The target was a Rieske (2Fe-2S) protein from Bacillales: MIMSNNGKHRVAVCSSAELAEGQRQLFDIDGVEIGLIRVEGKCHAFRNSCPHQGVPMIYGSVVGTMVPSRPQEYVYGHHNEIIRCPLHGWEFNLKTGKALFSPGVSLKIYQAEEEAGEIVLYVDREPLQVTRKQFFCAL

The starting design was an 80-residue minibinder: MALSPSQLRRIFRYYLREARRHLRNPAILSDPRLFRELRNDYAFLRFFYKEMRKRGLLSPSSSRSYREVMSKIESVFAAQ

Folding the sequences together gives this model.
């Protein structure tokens, strides 16, 4: 049974060219703001609200972390996958949305894919209105 | 989306700290991920500085910190 296809709806939100490495875009899909960023070639989409106090996560910093990779070795950021809330410092894994220090807390993550030169999000309900929101991105 | 004056100040100070941390890292010229993080710091610092200036939220101290940090970032950009 393919549950993701039954529970998800595909929506193209912008062209791949509109999201260069390190750039961010912001969308409103039926009243829900979704942030979209490109990090090391991969697109990541997240609800634009920190689960703790709702600060816009689109302003979060993308950081790496020191992780064990081999016995007695630690390497910096072989997963450049952490977004940190700039207000309270909460850190979330961009792939899973899970908070690093609070296992019961998650940032909502949406599947984002590149398909035929477009960036496509998979959302929970059929999207009726999609609006690109103003967001400063100097990159 | 509107950020309160308190939120603007705190996010601005956050990015000052992040930029300084990246600038102190000896790998800043050789690690493309660190360089990208510094470019992001630069863009956000410029954005938030302008917003704070528009709202009259800057102090002489925060303005000096901004100019000092941005100058150092620009030196790193020029070294590439």
């Amino acid at each position: 049974m393919i549950m993701s296809n039954n529970g998800k709806h595909r929506v193209a939100v912008c062209s791949s060219a509109e999201l260069a490495e390190g750039q961010r875009q912001l969308f409103d899909i039926d009243g829900v703001e979704i942030g979209l960023i490109r990090v090391e070639g991969k697109c990541h989409a997240f609800r634009n609200s920190c689960p703790h106090q709702g600060v816009p996560m689109i302003y979060g910093s993308v950081v790496g972390t020191m992780v064990p990779s081999r016995p007695q070795e630690y390497v910096y950021g072989h997963h450049n996958e952490i977004i940190r809330c700039p207000l309270h410092g909460w850190e979330f894994n961009l792939k899973t949305g899970k908070a690093l220090f609070s296992p019961g807390v998650s940032l909502k993550i949406y599947q984002a894919e590149e398909e035929a030169g477009e960036i496509v999000l998979y959302v929970d309900r059929e999207p009726l209105q999609v609006t690109r929101k103003q967001f400063f991105c100097a990159l | 989306m509107a950020l309160s004056p308190s939120q603007l100040r705190r996010i601005f100070r956050y990015y000052l700290r992040e930029a300084r941390r990246h600038l102190r890292n000896p790998a800043i010229l050789s690690d493309p991920r660190l360089f990208r993080e510094l470019r992001n710091d630069y863009a956000f610092l410029r954005f938030f500085y302008k917003e704070m200036r528009k709202r009259g939220l800057l102090s002489p101290s925060s303005s000096r910190s901004y100019r000092e940090v941005m100058s150092k970032i620009e030196s790193v950009f020029a070294a590439q």

The site combined loops and strands, with the target's Tyr59, Ser61, Arg84 and Pro86 facing binder helix 1, and its Arg24, Tyr76 and C-terminal stretch facing helix 2. Nothing was measured at the bench, so all structures and binding outcomes here are computed predictions.

The first candidate was Y15W+N40Q. Tyr15, on binder helix 1, hydrogen-bonded to the target's backbone from Tyr59 to Ser61, while Asn40, on helix 2, only grazed the target's Arg24 and Leu139. With both mutations, the binder was predicted to hold the target more firmly, and this became the running best. Trp15 kept the bond to Tyr59 and lay against Gly60 and Ser61. Gln40 hydrogen-bonded to the target's Arg24 and Val62 backbone. A broader ring and a longer reach plausibly helped, though their shares could not be separated.

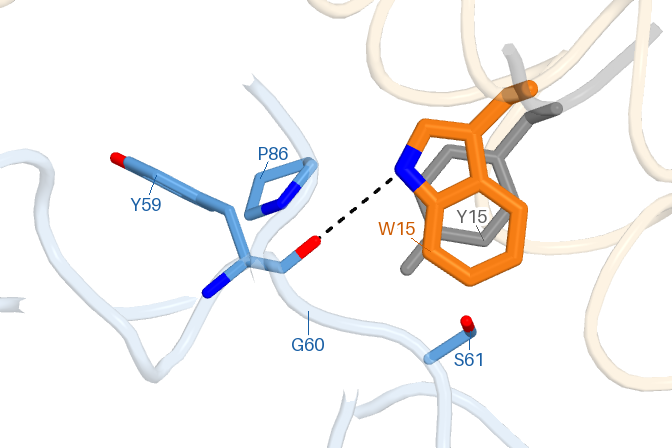
Y15W, with the old side chain in gray, the new one in orange, and target Tyr59, Gly60, Ser61 and Pro86 in blue. The close-ups each come from a single predicted structure, whose polar contacts are dashed; the description keeps to bonds found in a majority of the models.

I11L changed a helix 1 residue that rested on the target's Pro86. If it went ahead, the prediction said, the running best would be the better binder, so Ile11 stayed. Leu11 still met Pro86 and also reached the target's Tyr59, so the contacts did not explain the loss.

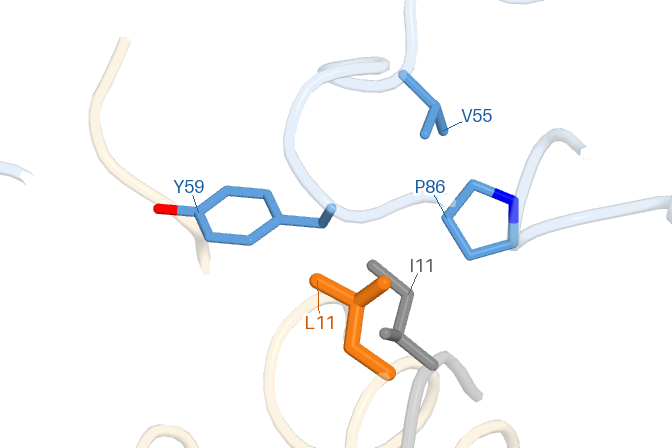
I11L beside target Val55, Tyr59 and Pro86.

Next came L3M+R21Y. Leu3, in the binder's N-terminal loop, touched the target's Pro56 and Tyr59, and Arg21 on helix 1 sat near the like charge of the target's Arg84. The variant's modelled interaction lost strength against the running best. Met3 kept only Tyr59 and Tyr21 found no lasting partner, although binder Arg36 gained a hydrogen bond to target Asn80. Losing Pro56 may have outweighed any relief of charge repulsion.

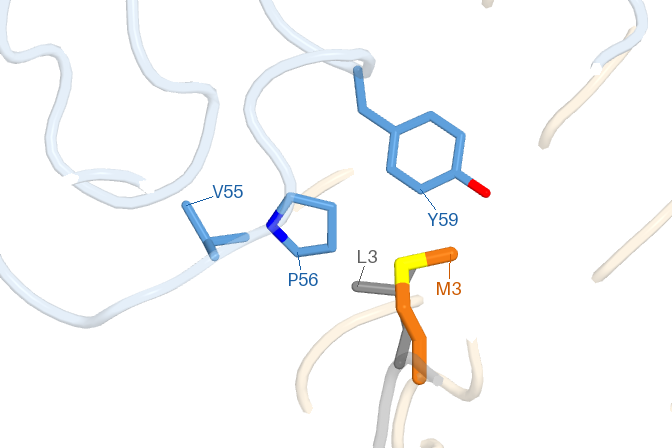
L3M near target Val55, Pro56 and Tyr59.

Y14L+E37Q involved both helices. On helix 1, Tyr14 hydrogen-bonded to the target's Ser61 and lay against Ser61, Arg84 and Pro86. On helix 2, Glu37 touched the target's Val63 and bonded to its Gly64 backbone. Predicted binding deteriorated versus the running best. Leu14 retained only Pro86, Gln37 bonded to the target's Val62 backbone instead, and binder Phe44 came off target Tyr59. Leucine probably covered this patch less well than a flat ring, but either mutation could have contributed.

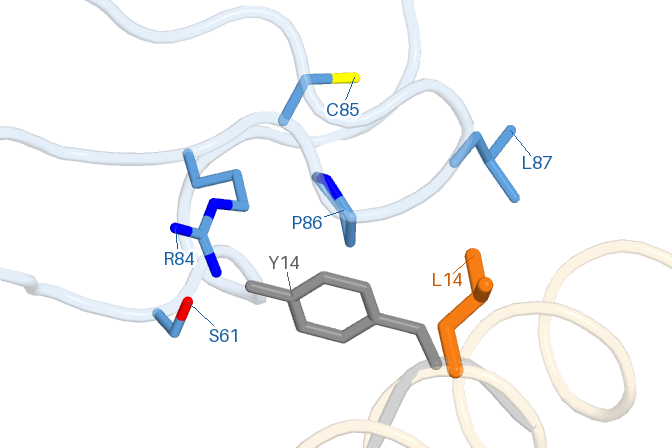
Y14L among target Ser61, Arg84, Cys85, Pro86 and Leu87.

F48L trimmed a helix 2 side chain that leaned on the target's Tyr59. What it did, basically, was boost predicted binding, and it was carried forward. Leu48 kept that contact, and binder Ile11 now reached Tyr59 too. The smaller hydrophobic residue may have let both helices settle around the tyrosine.

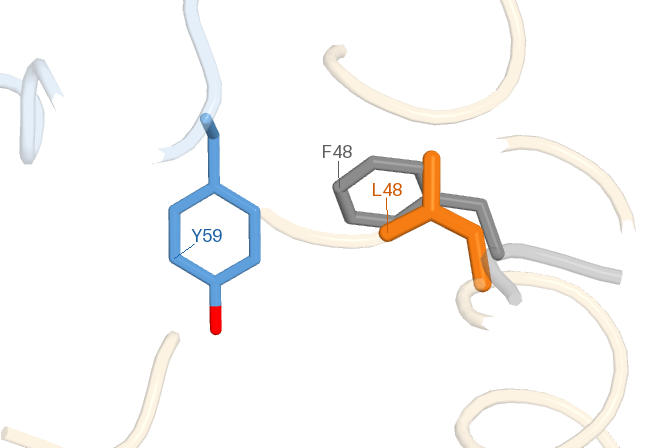
F48L next to target Tyr59.

L34K put a charge where helix 2 touched the target's Tyr76. Its computed effect on binding was about neutral, and Leu34 was retained. Lys34 had no consistent partner, while binder Arg46 gained a hydrogen bond to the backbone of target Leu139. Either the leucine contact was worth little or the new bond made up for it.

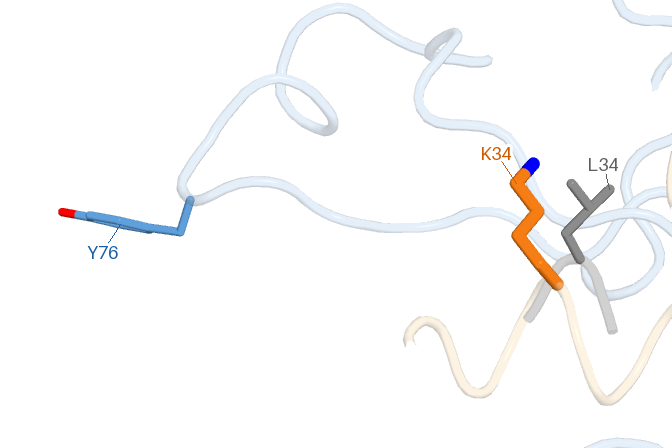
L34K with target Tyr76.

F44L replaced a helix 2 ring nestled among the target's Arg24, Tyr59, Phe135 and Cys137. With F44L, the binder was expected to hold the target less firmly than the running best. Leu44 reached only Cys137, suggesting that it took the breadth of a ring to bridge these separate parts of the target chain.

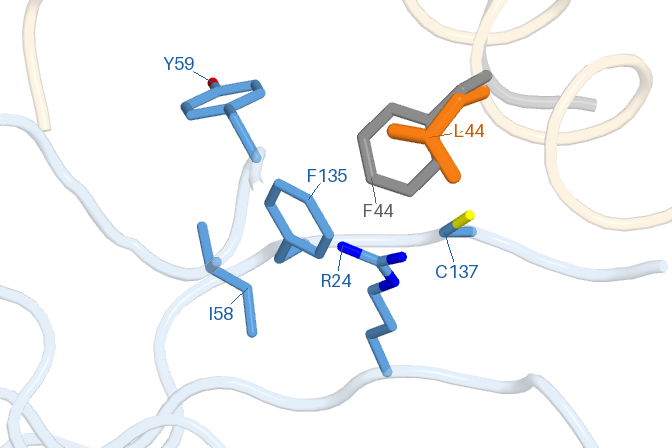
F44L amid target Arg24, Ile58, Tyr59, Phe135 and Cys137.

M1R+R36K altered the binder's first residue, which lay on the target's Leu26, Pro56 and Tyr59, and helix 2's Arg36, which formed a salt bridge with target Glu40. Had this pair gone ahead, the running best would have been by far the better predicted binder. The candidate could not be placed reliably on the target, leaving no contacts to interpret. A charge on that hydrophobic patch was one possible cause, and lysine's shorter reach another.

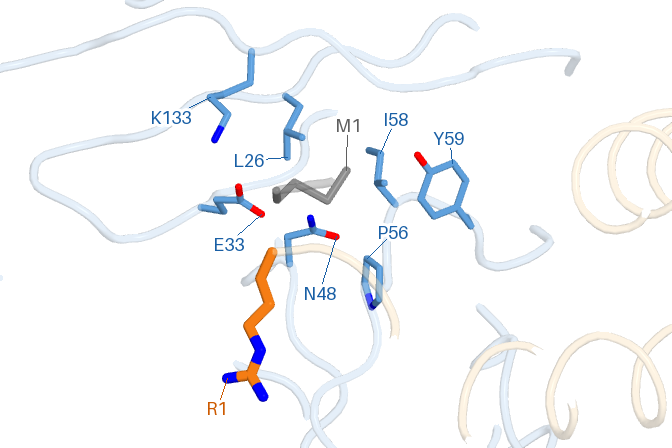
M1R with nearby target residues including Leu26, Pro56, Ile58 and Tyr59.

R10K+E18R changed helix 1, where Arg10 lay against the target's Leu87 and Glu18 formed a salt bridge with its Arg84. The modelled interaction lost a great deal of strength against the running best, and no trustworthy arrangement emerged. Turning an ion pair into neighbouring positive charges seemed the likeliest cause, although E18R was not tried alone.

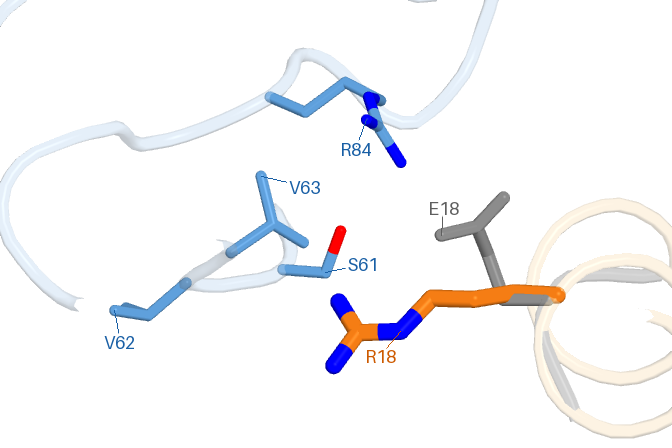
E18R laid onto the earlier design's pose, with target Ser61, Val62, Val63 and Arg84.

M1Q+E37D revisited binder Met1, on the target's Leu26, Pro56 and Tyr59, and binder Glu37, which by then touched the target's Val63 and hydrogen-bonded to its His79 and Gly64 backbone. Computed binding deteriorated sharply versus the running best, and the binder's placement was uncertain. Glutamine may have been too polar for the patch, or aspartate too short to keep those bonds.

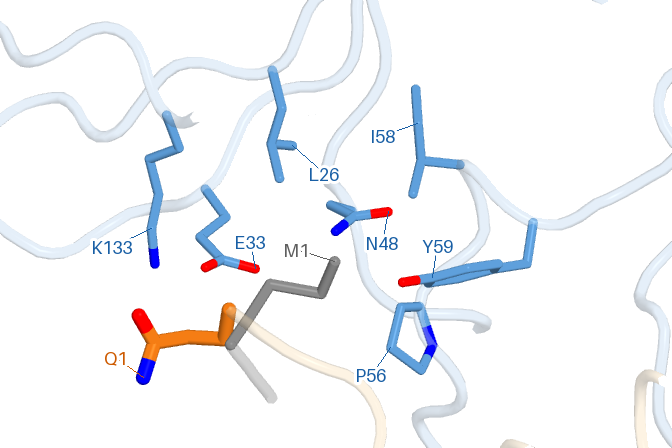
M1Q superimposed on the earlier design's pose, near target Leu26, Pro56, Ile58 and Tyr59.

R36I+E37M made neighbouring helix 2 residues hydrophobic. Arg36 had paired with the target's Glu40, and Glu37 with its Val63, Gly64 and His79. What the pair did was reduce predicted binding. Ile36 engaged nothing consistently, Met37 rested on target Val63 and Tyr76, and binder Phe44 lost target Phe135. Nonpolar contact apparently did not repay the lost salt bridge and hydrogen bonds.

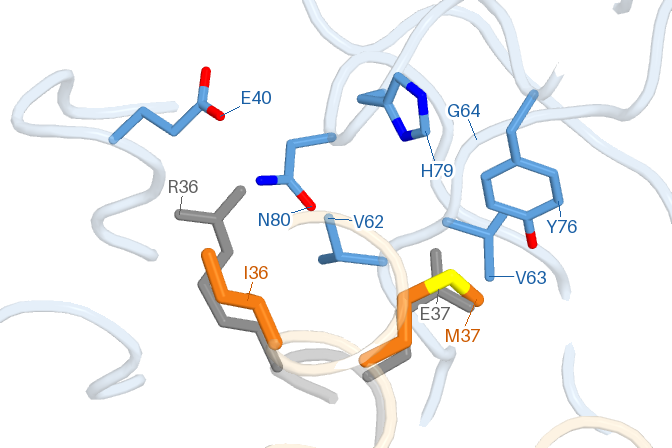
R36I+E37M facing target Glu40, Val63, Gly64, Tyr76 and His79.

R10T+F44Q replaced the binder arginine on target Leu87 and the ring among target Arg24, Tyr59, Phe135 and Cys137. The effect on predicted binding was strongly negative. Thr10 only brushed the target's Pro86 and Leu87, while Gln44 kept Cys137 and bonded to the target backbone at Phe136 and Ala138. Elsewhere some contacts formed, but binder Leu3, Ile11 and Trp15 lost target Pro56, Pro86 and Gly60, respectively. New hydrogen bonds seemed a poor exchange for hydrophobic burial.

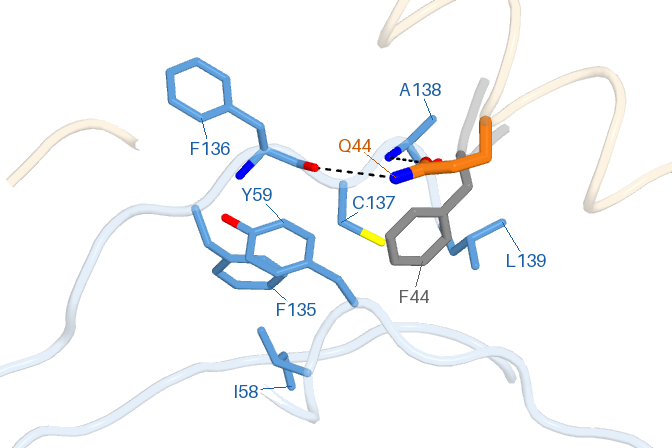
F44Q beside target Tyr59, Phe135, Phe136, Cys137 and Ala138.

A2G+Y14F changed a binder loop residue with no regular target contact and removed the hydroxyl from Tyr14, which still bonded to target Ser61 and lay on Arg84 and Pro86. With these mutations, the binder held the target more firmly in the prediction, and it became the running best. Gly2 remained free, while Phe14 gave up the hydrogen bond, kept the packing and added target Cys85. Binder Glu18 now bonded to Ser61, and Arg10 to target His88, though helix 2 shed some contacts with the target's C-terminal stretch. The ring may have seated better without its hydroxyl, but a contribution from Gly2 could not be excluded.

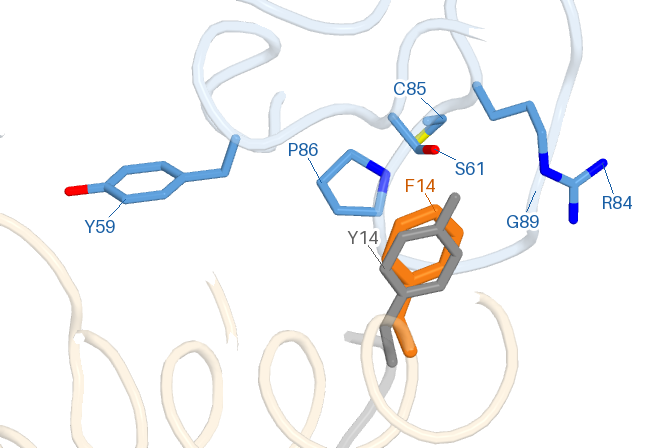
Y14F against target Ser61, Arg84, Cys85 and Pro86.

P5A+F14M altered helix 1 at Pro5, which had no stable target partner, and at Phe14, which covered the target's Ser61, Arg84, Cys85 and Pro86. If adopted, it would have left the running best much the better binder by prediction. Ala5 stayed out of contact, Met14 touched only target Pro86 and Leu87, and binder Glu18, Leu34 and Ala43 lost packing. A flexible chain probably substituted poorly for the ring, though losing proline could also have altered the start of the helix.

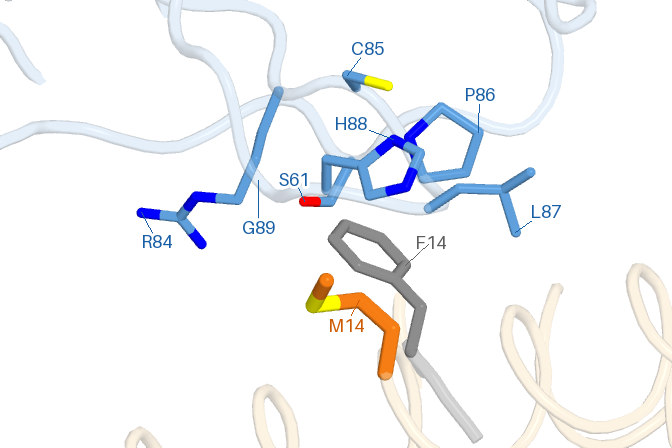
F14M near target Ser61, Arg84, Cys85, Pro86 and Leu87.

In R10F+Q40I, the outgoing Arg10 touched target Leu87 and bonded to His88, while Gln40 bonded to the target's Arg24 and Val62 backbone. This variant's computed interaction was far weaker than that of the running best. Phe10 kept only Leu87, Ile40 touched target Leu139, and binder Glu37 lost target Val63 and Gly64. Neither new side chain could supply the original hydrogen bonds, which likely accounted for the drop.

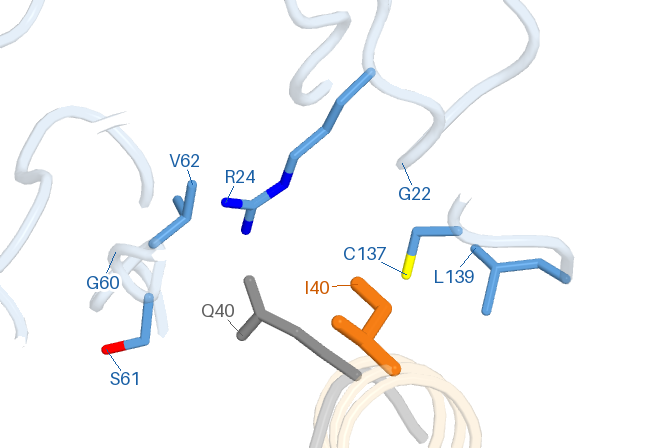
Q40I with target Arg24, Ser61, Val62 and Leu139.

F14A removed the binder's ring from the target's Ser61, Arg84, Cys85 and Pro86. Predicted binding deteriorated versus the running best. Ala14 scarcely reached Pro86, the binder shifted, and its Arg10 lost the bond to target His88. This single mutation supported the idea that the ring set the binder's position. Contacts gained in the shift, such as binder Phe44 with target Cys137, may have cushioned the loss.

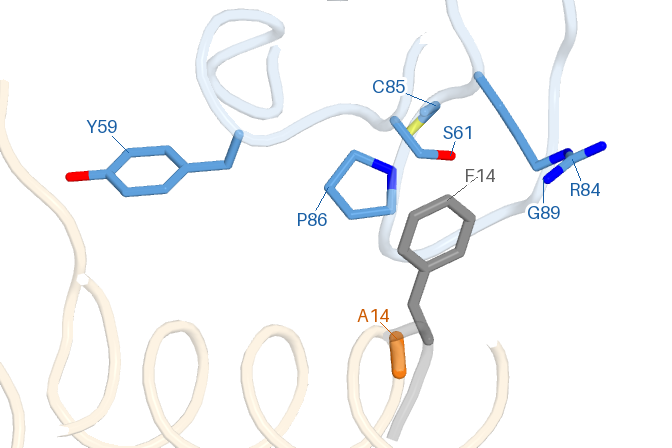
F14A opposite target Ser61, Arg84, Cys85 and Pro86.

Q40S shortened the helix 2 side chain that linked the target's Arg24 and Val62 backbone. What it did was greatly reduce expected binding. Ser40 made no dependable contact, and binder Ala43 and Phe44 lost target Ala138 and Phe135, respectively. Polarity apparently counted for little here without glutamine's length.

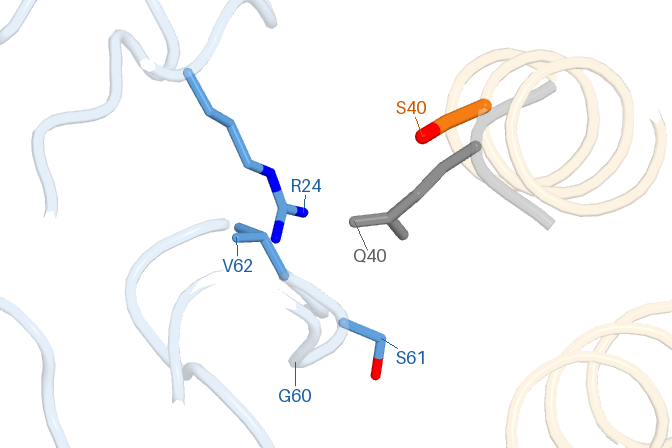
Q40S near target Arg24, Gly60, Ser61 and Val62.

The overall best carried A2G+Y14F+Y15W+N40Q+F48L, had a confidently modelled interface, and was predicted to bind far better than the start: MGLSPSQLRRIFRFWLREARRHLRNPAILSDPRLFRELRQDYAFLRFLYKEMRKRGLLSPSSSRSYREVMSKIESVFAAQ

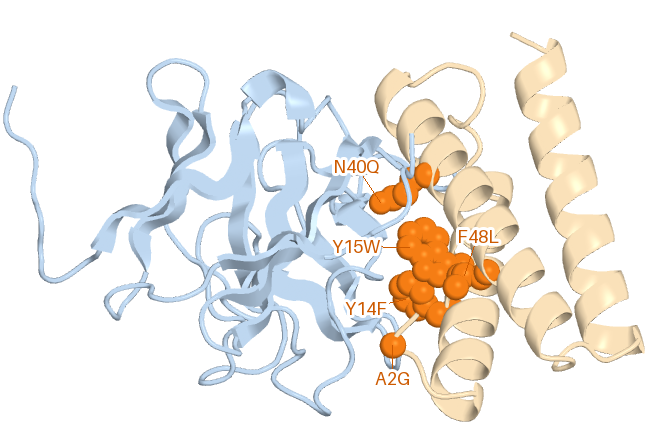
The whole final complex, with the target in pale blue, the binder in pale orange and side chains that differ from the start as orange spheres.

For this target, the predictions favored aromatic packing supported by long polar side chains. On binder helix 1, that meant a ring at position 14, with phenylalanine covering target Ser61 and Arg84 through Pro86. On helix 2, it meant phenylalanine at 44 between target Tyr59 and the C-terminal stretch, the smaller leucine at 48, and glutamine at 40 to reach target Arg24 and the Val62 backbone. Isoleucine was preferred to leucine at 11.

On the weaker evidence of paired mutations, they also favored binder Trp15 along the target's Tyr59 to Ser61, hydrophobic Met1 and Leu3 near Tyr59, and Arg10, Glu18, Arg36 and Glu37 facing the target's His88, Arg84, Glu40 and Gly64 backbone, respectively. They argued against removing the rings at 14 or 44, shortening residue 40, making residue 1 polar, placing a positive charge at 18, or trading the polar links for hydrophobic side chains.